Scientist: The target is a PTS EIIA type-2 domain-containing protein from Tetragenococcus: MKHDQLFNIYKEQNFSSKEEILTFLSKESCKYTGISNIEFKNEILKREEQGSIEIAPGVLLPHFESSSFIKSKIFILPIKPEIKEWNEEIQNVHLVIAILLKTDEDSSIKQKITQFTRKLADDDYLDRLMNAETKNNN

The starting antibody Fv, numbered sequentially along each chain, is: VH: EVQLVQSGAEVKKPGSSVKVSCKASGGDFSSYKISWVRQAPGQGLEWMGVIRIRRGIANYAQKFQGRVTITADESTSTAYMELSSLRSEDTAVYYCARNRGSSFTIAYWGQGTLVTVSS VL: NFMLTQPHSVSESPGKTVTISCTRSSGFSIDHIYQWYQQRPGSAPTTVIYEDSKRPSGVPDRFSGSIDSSSNSASLTISGLKTEDEADYYCQSADLLLFLVVFGGGTKLTVL

Here is the predicted structure of the unmutated complex.
């Protein structure tokens, strides 16, 4: 299909570590950018230095902007079984939502990303998203 | 009718800590986000951080990371902001503020608490 | 991180219209959500505009807000100025991806 969707929702993935998750996300993002695995991981680490990426217990929102991206993408990655420790402060990771923003993105796409991030800040929406993940996964 | 009532003014010495309370009334306290915002004399508003009570997660402005702790007690419907290692530059009015609906938009403000840091 | 820039002061006559600007420095390039607060001397701030252009109950419709995504800016417009509108006005923006809230430096409105 020629039309790329903004959202890529994966079937429940089996990972044993943060490193495996970051490697998977870098491979998926490479389809749209050509960004190296090392650069992808470095950008995520830079984001973590700015503050926590945890938006709810076990729900992470890694993100960055790059001129290397051909298109913006949102990856929704349910994790089962949970990753017990992401770092010393984040535990029991069961959902990763990655936002990859193309520099100078089309305004209609930026608005869709903005609307999504506003929804993630809404506790009722986030609960529904987490509950749908749990229900669908079993 | 006041929905956010803060603790009274405090005078502190440099190097000490202060803990300001903010009692919320009405509504479902567990659903709130409570921000803390300060204003030094003659200065503008400065955001310090927020607690998402439902999630039990606090987020802090980088400037205050390591010195501020924001907590909440659901049994008393009270939020707290503790600022440590006080300096004279921390003299300010400290406001708590509650979100509108489920967003991070601030809609309701407490009356403010003056904290004076002097030797 | 980003900064919000407001004019230091604005003045206008009763009955006229004033617009207060708020410009965001560069940063993550998706649109921000903007709020506006009024603060009278000795008082806590009160919200006059939220979510870019919405008014809380009790705020007169002569207060309006808008955004301009191409210039990374927001504006507060007060028409039919009254002497009671004399106050400090703060814009505020949130970057929900960084969980970062920033206030502008404030604008003193004088109604002459």

Colleague: All structures and binding effects here come from computation, not measurement.

Scientist: How does VL I30L, in CDR-L1, alter the interaction?

Colleague: The predicted interaction is essentially unaltered, so the starting design remains the incumbent. Leucine rests against target L101 and I113 just as isoleucine does, suggesting that this hydrophobic patch accepts either shape. Elsewhere, VH K33 loses its salt bridge to target D123.

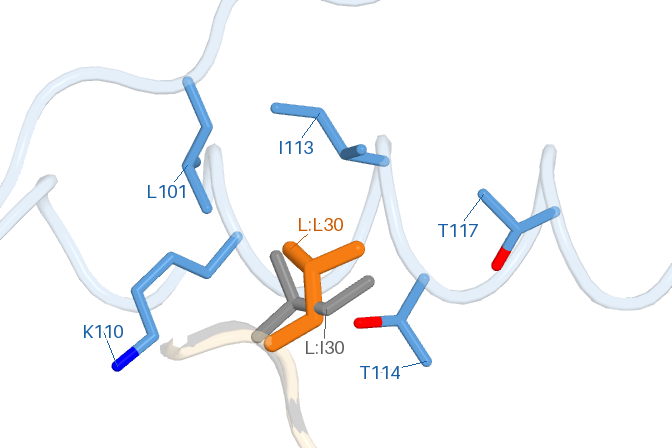
VL I30L near target L101 and I113, with the old side chain gray, the new one orange and target residues blue. Dashes in these pictures mark polar contacts in a single prediction; the text follows the consensus of the predictions, so the two can differ.

Scientist: Would VH S102N, in CDR-H3, hurt binding?

Colleague: No real effect is predicted, and serine stays. Both small polar side chains lie against target loop residue D122 and hydrogen-bond to it.

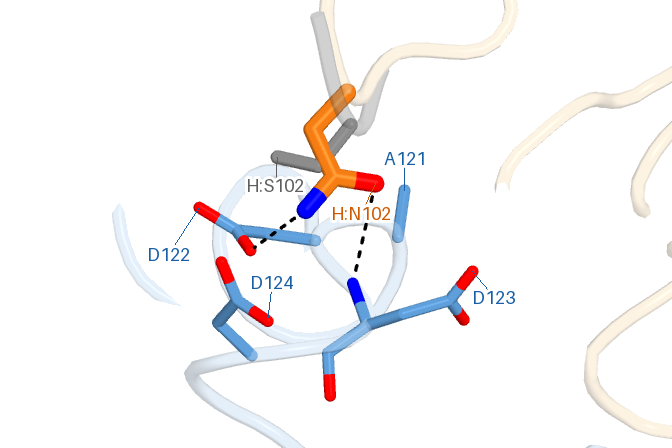
VH S102N with target A121, D122 and D123.

Scientist: Does VL S29H, in CDR-L1, affect binding?

Colleague: It doesn't appear to in the predictions, so the incumbent stands. Serine hydrogen-bonds to target E65 through its side chain, and to E65 and K110 through its backbone. Histidine only grazes E65, so those bonds may add little overall.

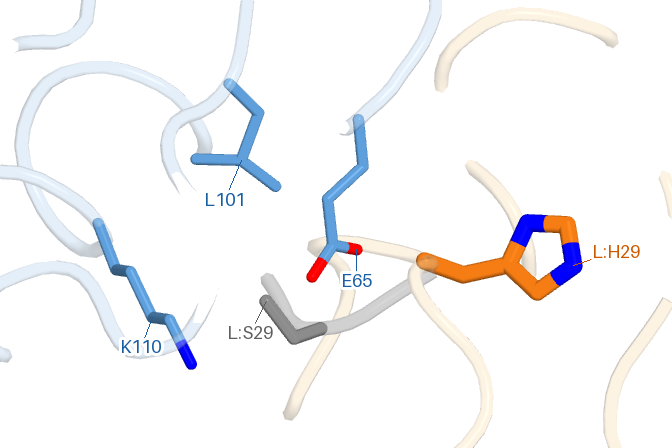
VL S29H with target E65 and K110.

Scientist: Does VL L98R, in CDR-L3, favour or disfavour binding?

Colleague: Neither, as modelled, and it isn't kept. Leucine lies against target R47. Arginine does too, and adds a hydrogen bond to target Q50, while VL F99 gains contact with target A121. Putting a positive charge beside R47 may cancel those gains.

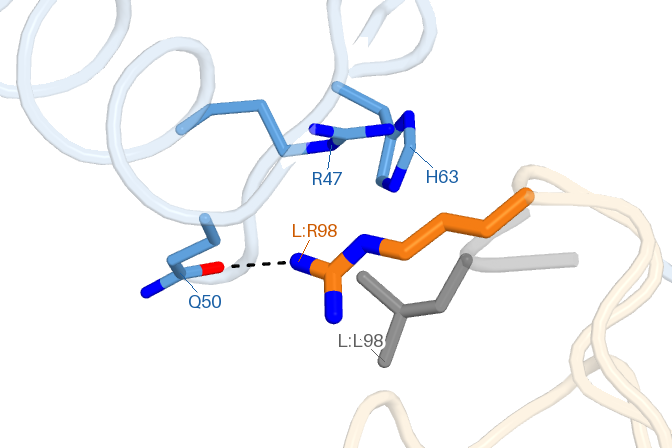
VL L98R with target R47, Q50 and H63.

Scientist: Is the design with VH R55Y, in CDR-H2, a stronger or weaker binder than the incumbent?

Colleague: A stronger one, by prediction, and it becomes the incumbent. Arginine forms salt bridges with target D123 and D127 and touches A56, P57 and L126. Tyrosine gives up the bridges but keeps that packing and a hydrogen bond to the D123 backbone. It also nestles against target D123, D127 and M130, and hydrogen-bonds to D127. An aromatic ring with a polar tip probably suits this partly hydrophobic site between loop and helix. Meanwhile, VH R54 gains a bond to the D123 backbone, and VL S29 loses its side-chain bond to target E65.

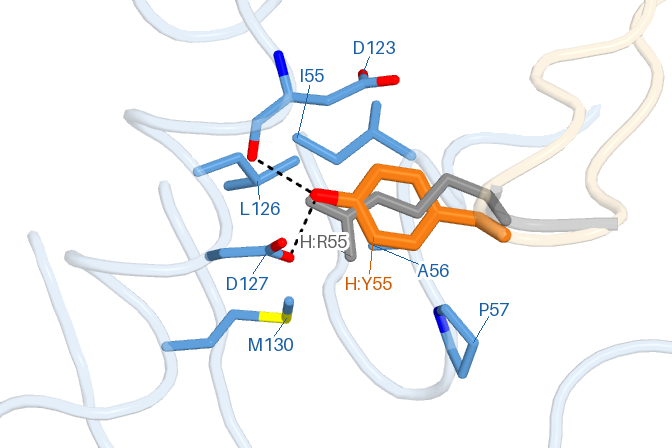
VH R55Y with target A56, P57, D123, L126, D127 and M130.

Scientist: Could VH I57V, in the same CDR, boost binding?

Colleague: Yes, the predicted boost is large, making VH R55Y+I57V the incumbent. Isoleucine contacts target loop residues E54 and A56, whereas valine, one carbon smaller, contacts A56 and P57. VH K33 now presses against target A121, and VL S29 recovers its bond to target E65. VH R52 and VH R54 lose their bonds to the backbones of target I55 and D123, respectively, and VH Y55 stops packing against D123. The smaller residue may let the CDR settle differently, but the contacts don't explain so large a gain.

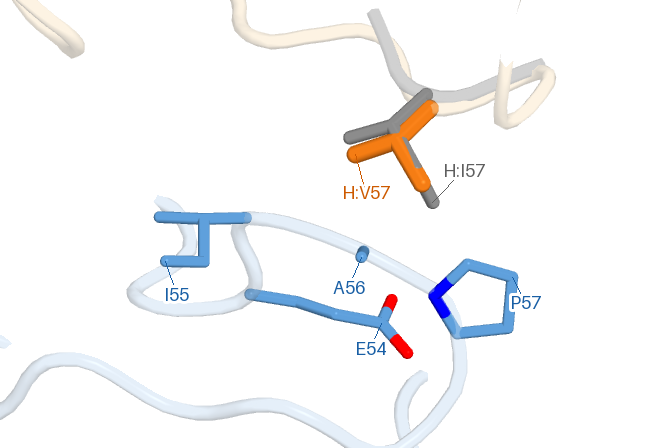
VH I57V with target E54, A56 and P57.

Scientist: How does VH K33M, in CDR-H1, change the interaction?

Colleague: The computed interaction is greatly diminished, so lysine stays. Methionine still touches target A121 but cannot replace lysine's hydrogen bond to that backbone, which may be the main cost. Packing also disappears between VH V57 and target P57, VH S102 and target D122, and VH F104 and target A121.

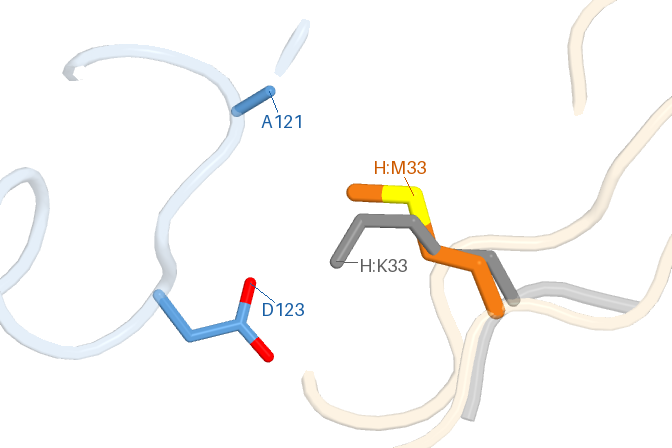
VH K33M with target A121 and D123.

Scientist: Would VH R52N, in CDR-H2, hurt how the binder sticks?

Colleague: Yes, it's predicted to hurt badly, and the incumbent holds. Here arginine hydrogen-bonds to the backbones of target L120 and A121, leans on A121 and forms a salt bridge with D123. Asparagine offers only a hydrogen bond to D123, probably being too short to reach the rest. VH R54 and VH Y55 gain contacts with D123, but VH K33 loses its packing against target A121, as does VH V57 against target P57.

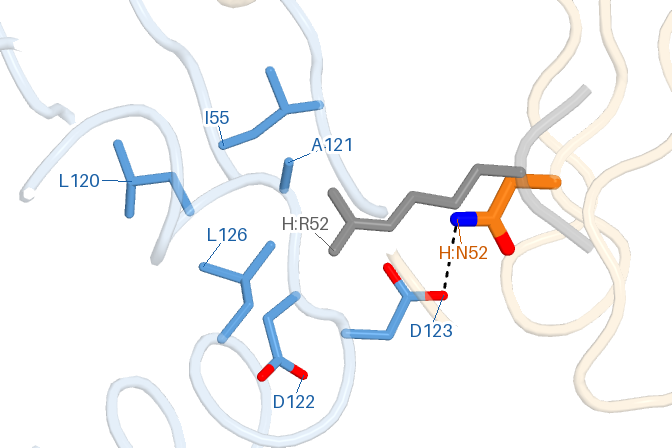
VH R52N with target L120, A121 and D123.

Scientist: Tell me whether VH S102G affects binding.

Colleague: It seems to: predicted binding weakens, so the mutation is dropped. Serine sits against target D122, while glycine merely brushes R118, A121 and D122. Since asparagine is tolerated in the starting design, having a side chain to meet D122 may matter more than having serine itself. Glycine could also loosen the loop.

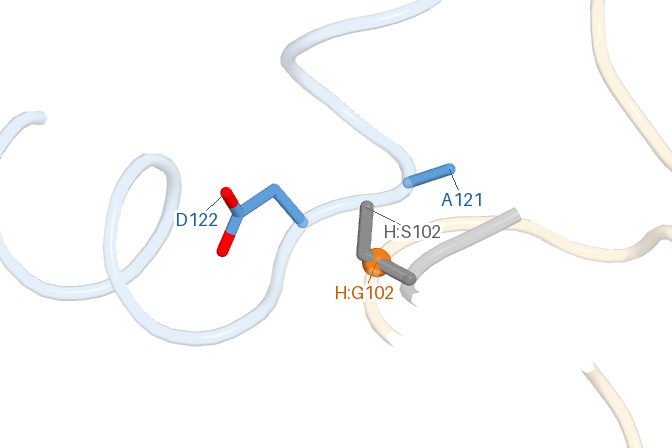
VH S102G with target A121 and D122.

Scientist: Does VH K33N favour or disfavour binding?

Colleague: It strongly disfavours binding in the model, and isn't adopted. Asparagine loses lysine's bond and packing at target A121 and scarcely reaches D123. VH R52 trades its A121 contacts for a bond to the target I55 backbone, and VH V57 leaves target P57, although VH R54 and VH Y55 gain contacts with D123. Together with methionine, this suggests the position needs both length and a hydrogen-bond donor, perhaps also positive charge.

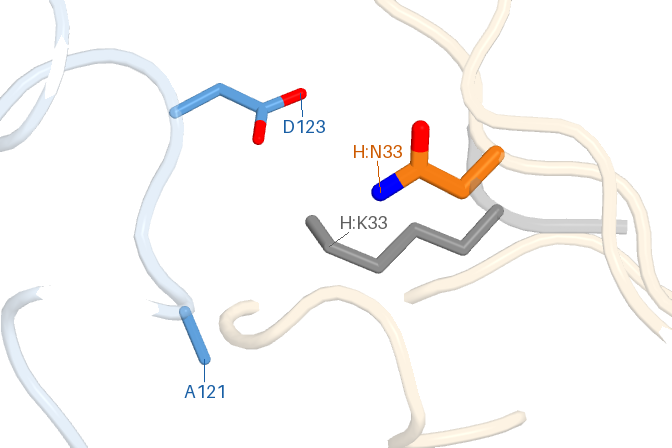
VH K33N with target A121 and D123.

Scientist: Which describes VH R52Y: stronger than the incumbent, or weaker?

Colleague: Far weaker, as predicted, so arginine remains. The variant has no reliably modelled position on the target, leaving its contacts uncertain. A neutral, rigid ring presumably cannot reproduce arginine's backbone bonds and its salt bridge to target D123.

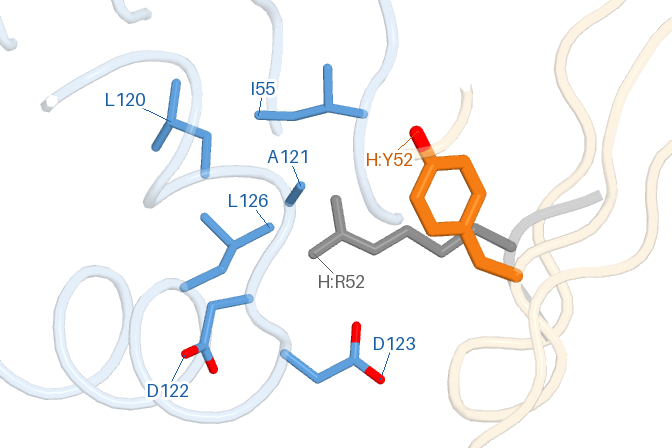
VH R52Y, laid onto the earlier design's pose, with target L120, A121 and D123.

Scientist: Could VH R52M boost binding?

Colleague: No, it's expected to reduce binding sharply, and the incumbent is unchanged. Methionine only skims target I55, with none of arginine's contacts at L120, A121 or D123, and VH K33 stops packing against A121. A long, flexible chain seems insufficient without the charged, hydrogen-bonding tip.

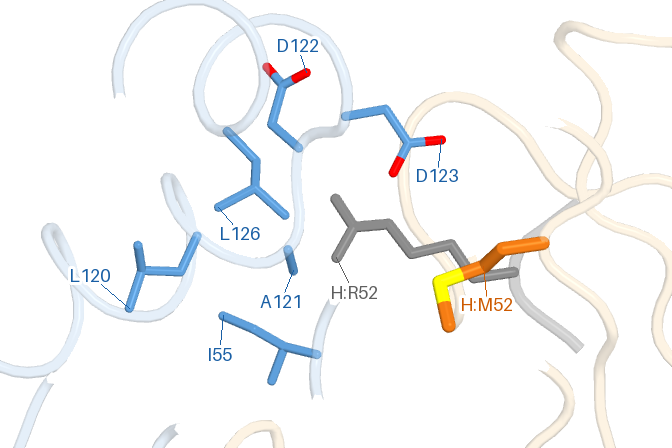
VH R52M with target I55, L120, A121 and D123.

Scientist: What does VH Y55A do to the interaction?

Colleague: The predicted interaction is much diminished, so tyrosine is retained. Alanine hardly meets target D123, and tyrosine's hydrogen bonds and broad packing against the loop and helix are gone. VH R52 also swaps its bonds to the target L120 and A121 backbones for one to I55, so the ring may help position its neighbours.

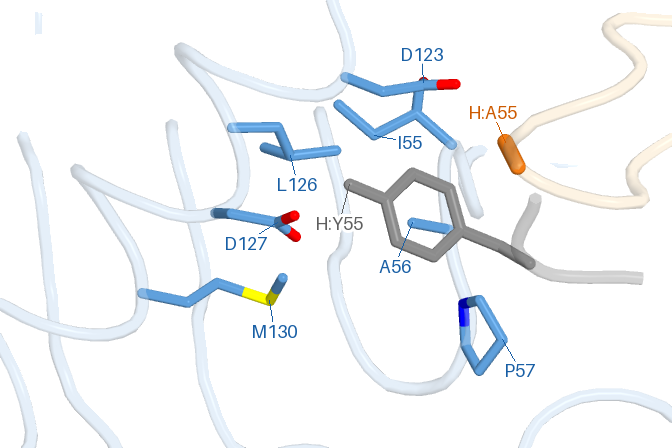
VH Y55A with target P57, D123, L126, D127 and M130.

Scientist: Would VL L98R hurt binding in the current incumbent?

Colleague: Yes, it's predicted to hurt a great deal, so leucine stays. Leucine now has no consistent target contact. Arginine makes only glancing contact with target H63, and VH V57 loses touch with target P57. Those changes don't account for such a drop. The same mutation is neutral in the starting design, so its effect apparently depends on the surrounding interface.

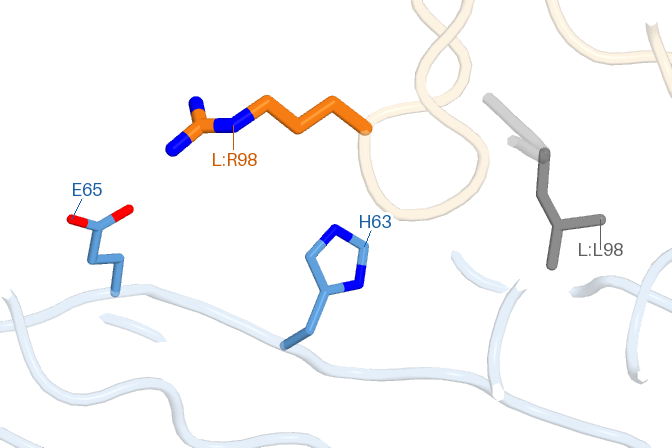
VL L98R with target H63 and E65, the old binder laid onto the new pose.

Scientist: Which design is best overall?

Colleague: VH R55Y+I57V, which has a confidently modelled interface and far better predicted binding than the start: VH: EVQLVQSGAEVKKPGSSVKVSCKASGGDFSSYKISWVRQAPGQGLEWMGVIRIRYGVANYAQKFQGRVTITADESTSTAYMELSSLRSEDTAVYYCARNRGSSFTIAYWGQGTLVTVSS VL: NFMLTQPHSVSESPGKTVTISCTRSSGFSIDHIYQWYQQRPGSAPTTVIYEDSKRPSGVPDRFSGSIDSSSNSASLTISGLKTEDEADYYCQSADLLLFLVVFGGGTKLTVL

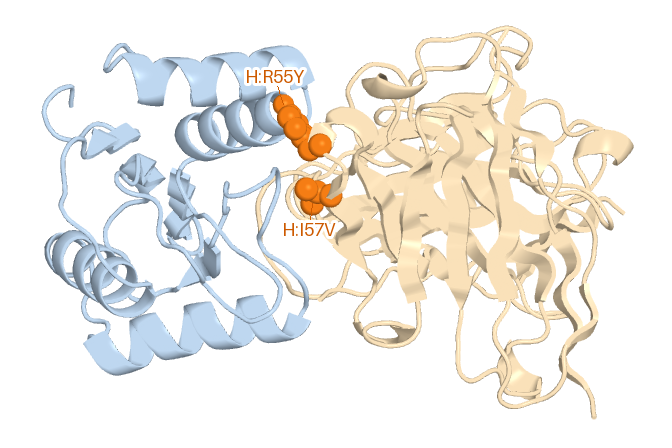
The whole final complex, with the target pale blue, the binder pale orange and the VH R55Y+I57V side chains as orange spheres.

Scientist: What does this target want from a binder?

Colleague: The predictions favour long, positive hydrogen-bond donors, VH K33 and VH R52, at the target backbone around A121, with VH R52 also pairing with target D123. They favour tyrosine at VH 55, spanning target A56, P57, L126, D127 and M130, compact valine at VH 57, and a small polar side chain at VH 102 against target D122.

VH R54 pairs with target D127, while VL F28 and VL F99 supply aromatic packing, though no mutation tests these. In the starting design, VL 30 accepts leucine and VL 29 accepts histidine.

The predictions argue against the neutral replacements tried at VH 33 and VH 52, trimming VH 55 to alanine or VH 102 to glycine, and arginine at VL 98 once VH R55Y+I57V is present.